# Fitting a nanobody to the helical face of a WXG100 protein

An aspartate sits in the middle of this site, on a helix with arginines to one side and an alanine and a leucine to the other. The target is a bacterial WXG100 family type VII secretion target, and the binder is a 118-residue nanobody.

Target sequence: MAKASVDPAELRHFARDLTRFNSDLEALMAGLQSRLKELERTWTDQEQKRFAQEFELTVKTLRRFLDSSAQHATFLAKKARHIEDYLQQR

Starting nanobody: QWQLVESGGGLVQAGGSLRLSCTASGFTLSDYAMGWYRQTAGNEREWVAFIRTGGRTYYADSVKGRFTISRDNAKNTVYLQMNSLKPEDTAVYYCATLGGGLKDGVSWGQGTPVTVSS

Co-folded model of the target and the binder:
Amino acid sequence: MAKASVDPAELRHFARDLTRFNSDLEALMAGLQSRLKELERTWTDQEQKRFAQEFELTVKTLRRFLDSSAQHATFLAKKARHIEDYLQQR
Amino acid sequence: QWQLVESGGGLVQAGGSLRLSCTASGFTLSDYAMGWYRQTAGNEREWVAFIRTGGRTYYADSVKGRFTISRDNAKNTVYLQMNSLKPEDTAVYYCATLGGGLKDGVSWGQGTPVTVSS
């Protein structure tokens, strides 16, 4: 059974898509954090405290995802380059 | 090295306009959401605007309708057009990538000061 060769251009496109997705997600979360801070000027009850704690945990979880996802994007770009280098030398 | 360089700040009278520029080097700016922040003495940096990788824009309520963020991918540059400036817009303005900073540790530019006089 012949080994299928992955297209390095497809790997590169996915790595770029993942990079863009990660950056957009961080930007949207930053915007929400800023708006929550503004809301907290006048919303200071116990419900606000609970919501802010839960939101912070959500942000921490997303940052862990973003850290891992950035490593995946780097790995895919490197893999695409290694494949391109191999094919060029043939 | 990856770098962000802001420019275009200065002194302007209330009601005036300025256009800030942020030029990226060492990376492709269009692959990242880009934002503008501002900071006054003694305060945390305040989010002003950002533009997603696909071009959709978002603004803080305090600047909506007066400021416009845009991007020129050919020049690897993001802009902030500031119209109808008010004294409360006085701050140092910073450009940033959104998404955990740039590769090789670059997250912010050096800042460009804007002063709006009455």

All structures and binding changes here are computed predictions, not measurements. Numbering runs sequentially along each chain rather than following an antibody scheme. Every substitution is in the nanobody, and each step is compared with the baseline, the best design so far.

## The helix face around target Asp24

Step 1 is Ala33His/Phe50Leu. In CDR1, Ala33 makes a backbone hydrogen bond with target Ser23, while Phe50 in CDR2 rests against target Ala27 and Leu28. The predicted change in binding is a large decrease. The variant has no reliable docked position, so contacts cannot tell us which substitution is responsible.

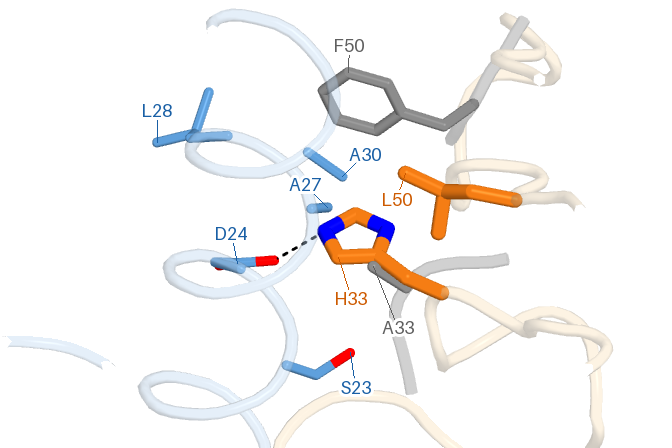
Ala33His/Phe50Leu near target Ser23, Ala27 and Leu28, with old side chains gray, new ones orange and target residues blue. Each close-up shows one of several predicted models, with close polar atoms joined by dashes; the text follows the consensus of the predictions, so the two can differ.

Step 2 is Arg52Leu in CDR2, where the arginine lies against target Asp24 and forms a salt bridge with it. This is a large gain for predicted binding and becomes the baseline. Leu52 still touches Asp24 and also reaches target Leu28. An exposed salt bridge competes with water, so covering that nonpolar surface with a less flexible side chain is probably worth more.

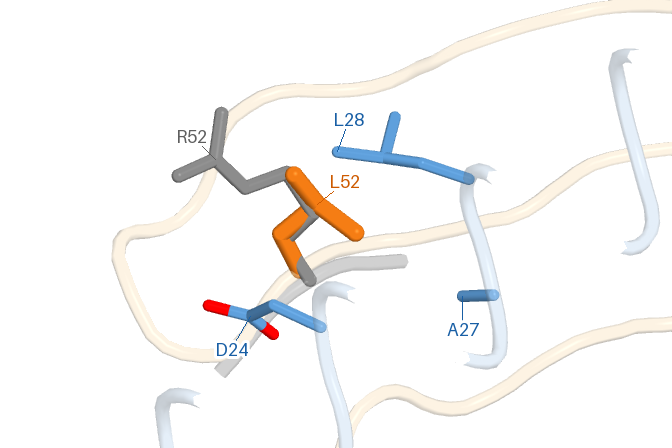
Arg52Leu beside target Asp24, Ala27 and Leu28.

Step 3 is Ala33Trp/Tyr59Asp. Ala33 has its backbone bond to target Ser23, whereas Tyr59 in CDR2 has no consistent target contact. The prediction is a large regression from the baseline, and no convincing complex emerges. Tryptophan may crowd the helix, though the new aspartate could also contribute.

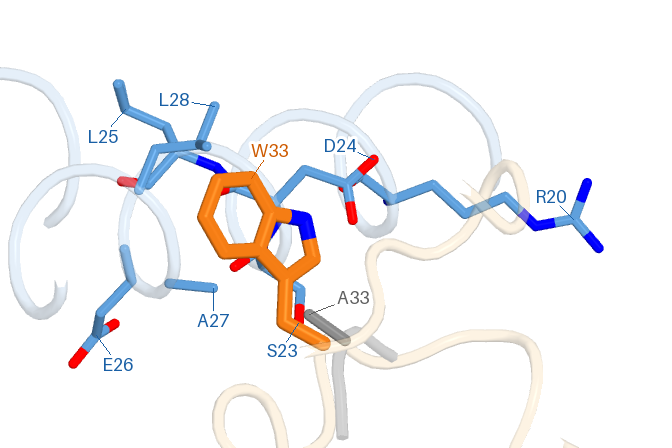
Ala33Trp, with the variant laid onto the earlier design's pose, near target Ser23, Asp24 and Ala27.

## The CDR3 periphery and the central helix contacts

Step 4 is Leu102Arg, at a CDR3 position with no lasting hold on the target. Against the baseline, the variant roughly ties on predicted affinity, and leucine stays. The arginine finds no regular partner either, which likely explains why the added charge matters little.

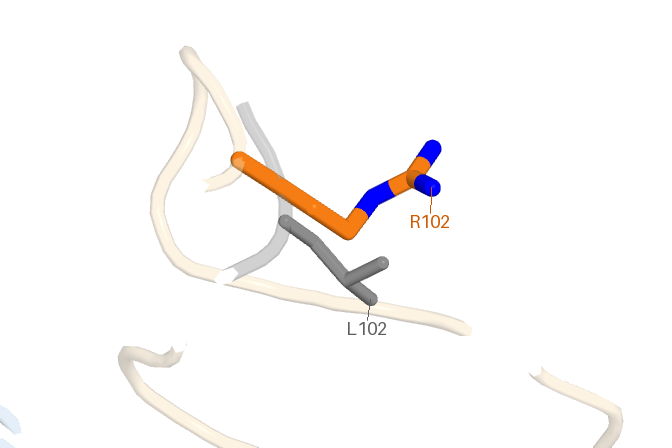
Leu102Arg, with no target residue close enough to draw.

Step 5 is Thr53Tyr in CDR2. The threonine nestles against target Arg20 and Asp24, with both backbone and side-chain hydrogen bonding to Asp24. This variant is a weaker predicted hit than the baseline. Tyrosine touches and hydrogen-bonds to Arg20, but retains only the backbone bond at Asp24. The new bond apparently does not repay the loss of a short hydroxyl side chain fitted against the carboxylate.

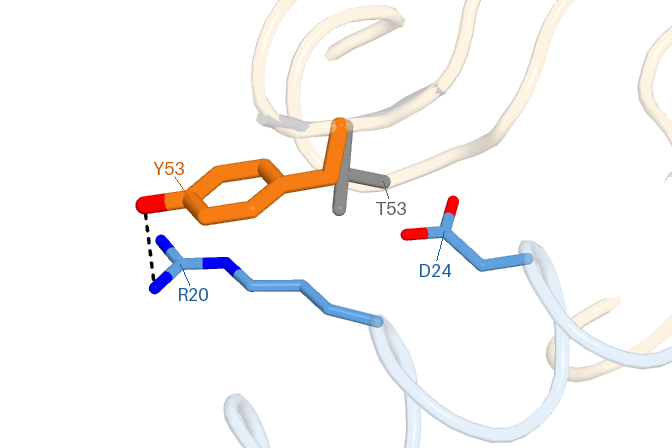
Thr53Tyr with target Arg20 and Asp24.

Step 6 is Ala33Tyr/Tyr58Thr, changing the alanine bonded to target Ser23 and a CDR2 tyrosine that leans on target Leu28. The result is a far worse binder in the prediction. Its placement on the target is uncertain, and this pair alone cannot separate added bulk at 33 from reduced bulk at 58.

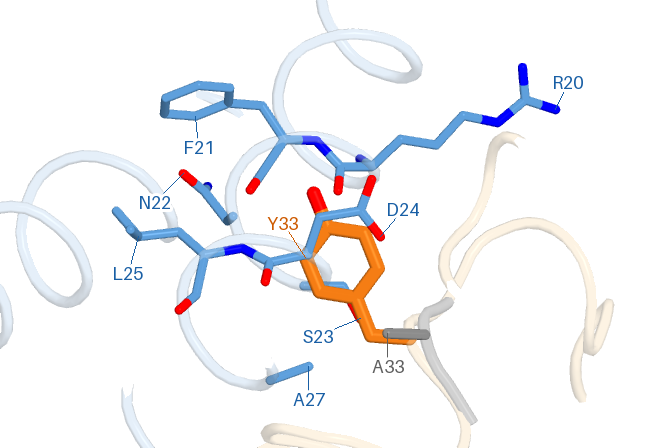
Ala33Tyr, with the variant overlaid on the earlier design's pose, near target Arg20, Ser23 and Asp24.

Step 7 is Ala33Phe alone, again at the backbone contact with target Ser23. Computed binding shows a large decrease, and once more the nanobody cannot be placed with confidence. Here position 33 is sufficient to cause the loss. Its backbone probably sits too close to the helix to accommodate a ring, which also fits the histidine, tryptophan and tyrosine variants.

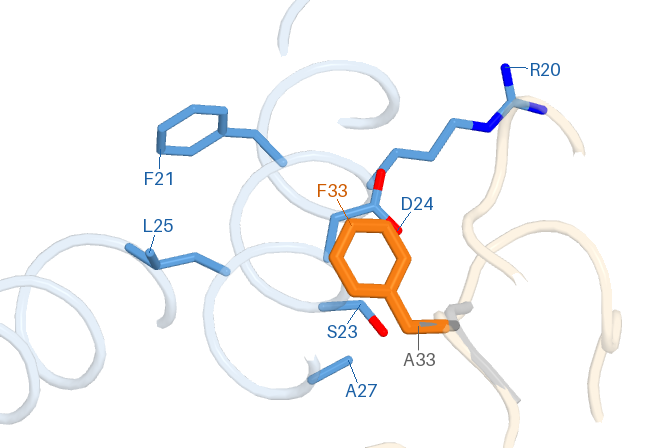
Ala33Phe, with the variant overlaid on the earlier design's pose, near target Ser23, Asp24 and Ala27.

## The nonpolar patch at target Ala27 and Leu28

Step 8 is Leu98Ala in CDR3. The leucine makes a backbone hydrogen bond with target Ser23 and contacts target Glu26 and Ala27. The substitution is predicted to be about binding-neutral and is not kept. Alanine retains only the Ala27 contact, and the binder's framework Trp47 comes away from target Ser34. The long side chain at 98 seems dispensable.

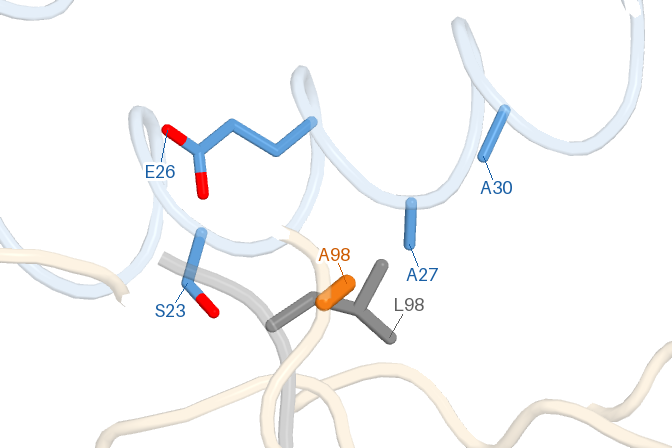
Leu98Ala near target Ser23, Glu26, Ala27 and Ala30.

Step 9 is Tyr58Thr alone, replacing the ring that lies on target Leu28. The prediction shows essentially no change from the baseline, which keeps its tyrosine. Threonine makes no persistent target contact, so the ring seems to add little on balance. That points to Ala33Tyr as the likely problem in step 6.

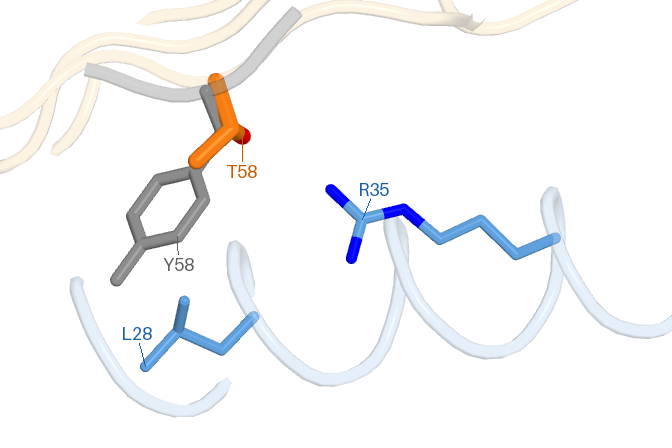
Tyr58Thr with target Leu28 and Arg35.

Step 10 is Leu52Tyr, at the leucine spanning target Asp24 and Leu28. Against the baseline, this variant loses on predicted affinity. Tyrosine touches both and adds target Ala27, while the binder's Tyr58 loses contact with Leu28. Since step 9 tolerated that loss, a poorer fit of the larger, more polar ring at 52 is the likelier explanation.

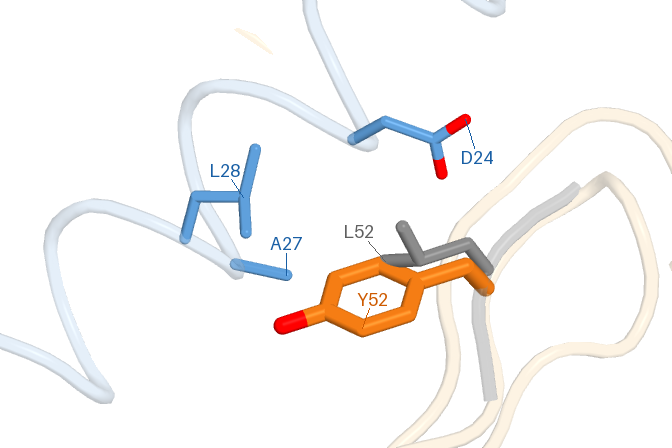
Leu52Tyr beside target Asp24, Ala27 and Leu28.

## CDR3 and target Glu26

Step 11 is Asp104Glu, lengthening a CDR3 residue that has no regular target partner. The variant is predicted to be a comparable hit to the baseline and is not carried forward. Glutamate keeps the charge and likewise stays unengaged, so the interface presumably feels little difference.

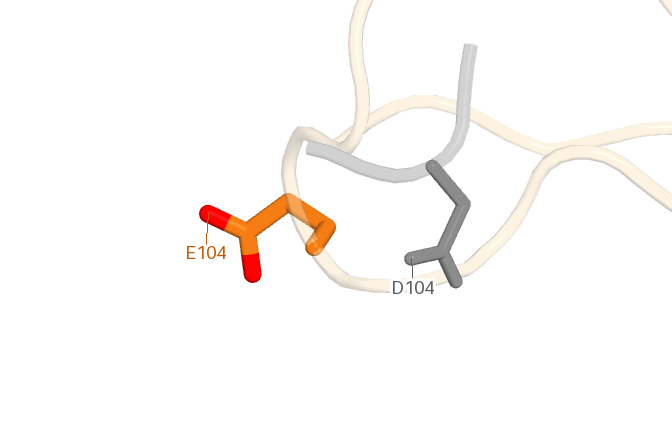
Asp104Glu, with the old binder laid onto the new pose and no target residue near enough to draw.

Step 12 is Gly99Tyr, where glycine makes a backbone hydrogen bond with target Glu26. This gives a better predicted binder and the new baseline. The tyrosine loses that bond and only grazes target Asn22 and Ser23, while the binder's Leu102 gains a backbone bond with target Asp67. Tyrosine's own contacts do not explain the gain, but replacing a flexible glycine may favor a loop shape that reaches farther across the target.

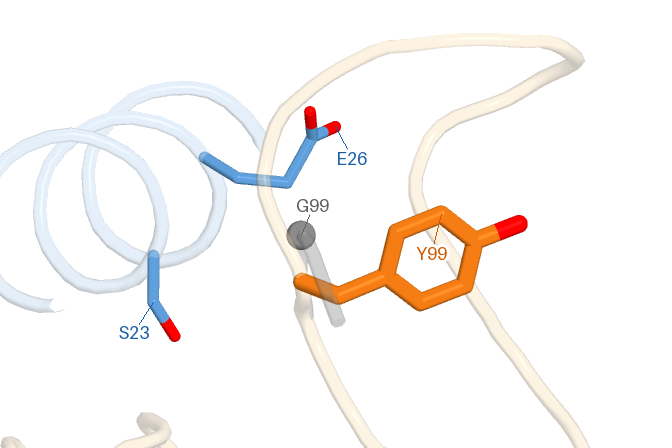
Gly99Tyr near target Ser23 and Glu26.

Step 13 is Leu98Gly/Gly100Phe. Leu98 engages target Ser23, Glu26 and Ala27, while Gly100 just brushes target Asn22, Ser23, Glu26, Leu66 and Ala70. The predicted change in binding is a decrease. Phe100 lies against Glu26 and makes a backbone bond with it, but Gly98 disengages and the binder's Leu102 loses its bond to target Asp67. Moving a glycine within the loop may alter its shape, though neither substitution is isolated.

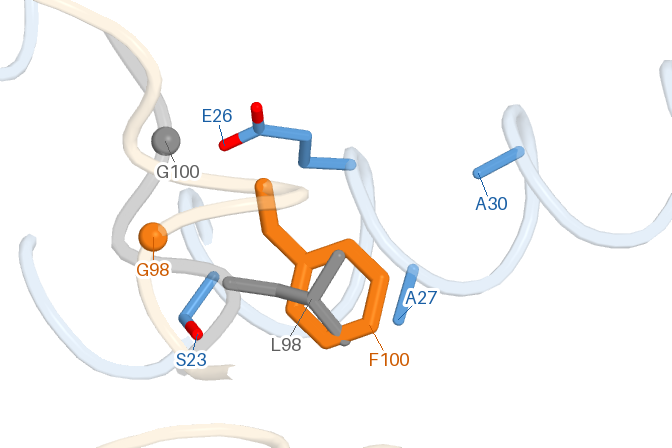
Leu98Gly/Gly100Phe, with the old binder laid onto the new pose, near target Ser23, Glu26 and Ala27.

## Across the CDR2 and CDR3 contacts

Step 14 is Thr53Trp, replacing the threonine that touches target Arg20 and hydrogen-bonds to target Asp24. It is a large loss for predicted binding. Tryptophan keeps the Arg20 contact but, like tyrosine, holds Asp24 only through a backbone bond. Elsewhere, binder Asp31 and Leu98 lose their packing against target Arg16 and Glu26, respectively, and Leu102 loses its bond to target Asp67. The bulky ring probably shifts the wider interface as well as removing the hydroxyl.

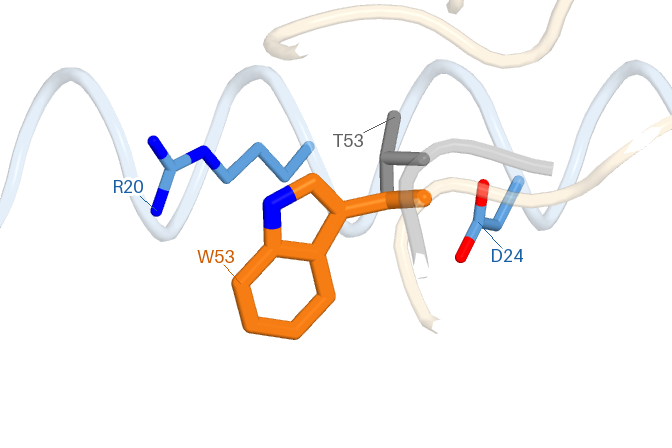
Thr53Trp with target Arg20 and Asp24.

Step 15 is Leu52Gly/Gly105Asn. Leu52 covers target Asp24 and Leu28, and Gly105 in CDR3 skims target Glu26 and Arg63. The modelled outcome is a large regression from the baseline. Gly52 hardly reaches Asp24, and Asn105 has no stable contact. Binder Gly100 gains a backbone bond to target Glu26, but Leu98 leaves that glutamate and Leu102 loses its bond to target Asp67. Lost packing at 52 is a plausible cause, although the CDR3 substitution may share the blame.

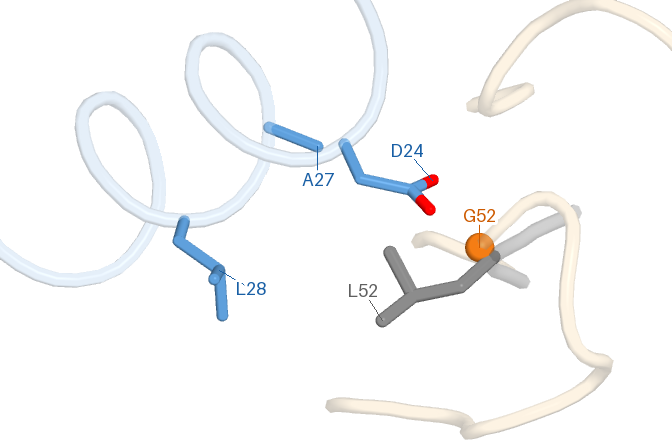
Leu52Gly beside target Asp24, Ala27 and Leu28.

Step 16 is Tyr58Leu/Leu98Ala. Tyr58 rests on target Leu28, and Leu98 has its backbone bond to target Ser23 and its contacts with target Glu26 and Ala27. The variant wins on predicted affinity and becomes the baseline. Both new residues preserve those interactions, while binder Tyr99 and Gly100 gain backbone bonds with Glu26. Alanine may let the loop settle closer, and leucine may suit the nonpolar patch. Neither gets sole credit, since Leu98Ala was tested alone only before Tyr99 was present.

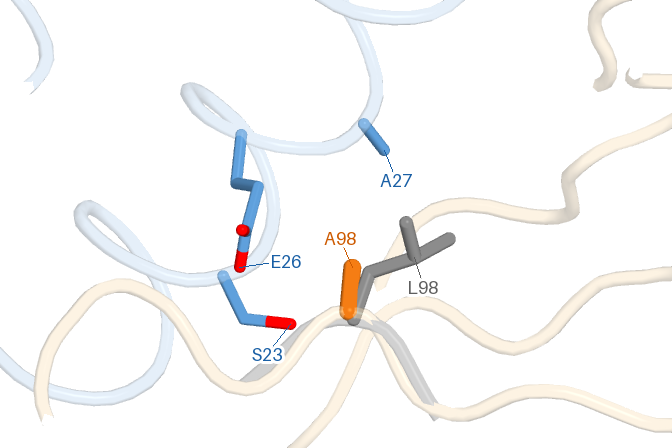
Leu98Ala with target Ser23, Glu26 and Ala27.

Step 17 is Gly100Leu, at the glycine now bonded through its backbone to target Glu26. This is a weaker predicted hit than the baseline. Leucine reaches target Arg63 and Leu66, and binder Trp47 picks up target Arg35. However, positions 99 and 100 lose their bonds to Glu26, and binder Leu102 parts from target Gln71. A large side chain here probably disturbs how the loop lies, which would also fit the phenylalanine variant.

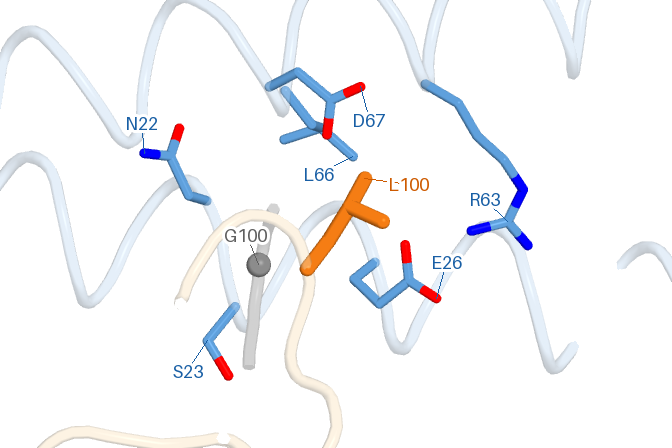
Gly100Leu near target Glu26, Arg63 and Leu66.

## The whole interface

The best design is the one from step 16, carrying Arg52Leu/Tyr58Leu/Leu98Ala/Gly99Tyr. It is predicted to bind far better than the start, with a confidently modelled interface.

Final nanobody: QWQLVESGGGLVQAGGSLRLSCTASGFTLSDYAMGWYRQTAGNEREWVAFILTGGRTLYADSVKGRFTISRDNAKNTVYLQMNSLKPEDTAVYYCATAYGGLKDGVSWGQGTPVTVSS

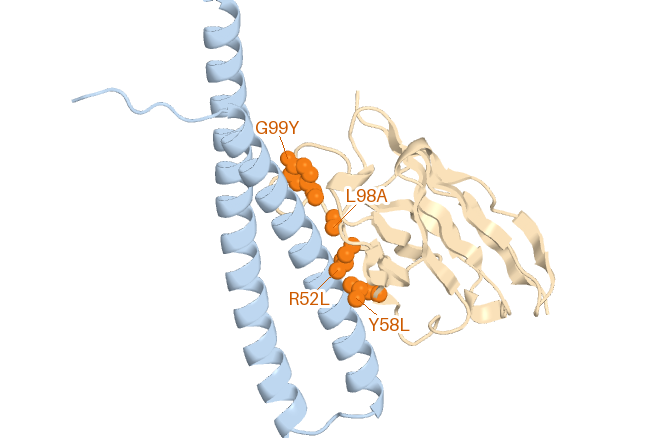
The whole final complex, with the target pale blue, the binder pale orange and side chains that differ from the start as orange spheres.

The predictions favor a close fit around target Ser23 and Asp24. That means a small alanine at binder position 33, threonine at 53 to hydrogen-bond with the aspartate, and a medium-sized nonpolar leucine at 52 to extend onto target Leu28. Around this core, binder Asp31 forms salt bridges with target Arg16 and Arg20, while the binder's aromatic Tyr32, Trp47 and Phe50 line the helix, though none of these was tested alone.

In CDR3, the favored combination is Ala98, Tyr99 and Gly100, which brings the backbone to target Ser23 and Glu26. It is accompanied by binder Leu58 on target Leu28 and binder Leu102 on target Ala70 and Gln71. The predictions argue against rings at 33 and 53, arginine or tyrosine at 52 and bulk at 100, and, less certainly, against glycine at 52 or 98.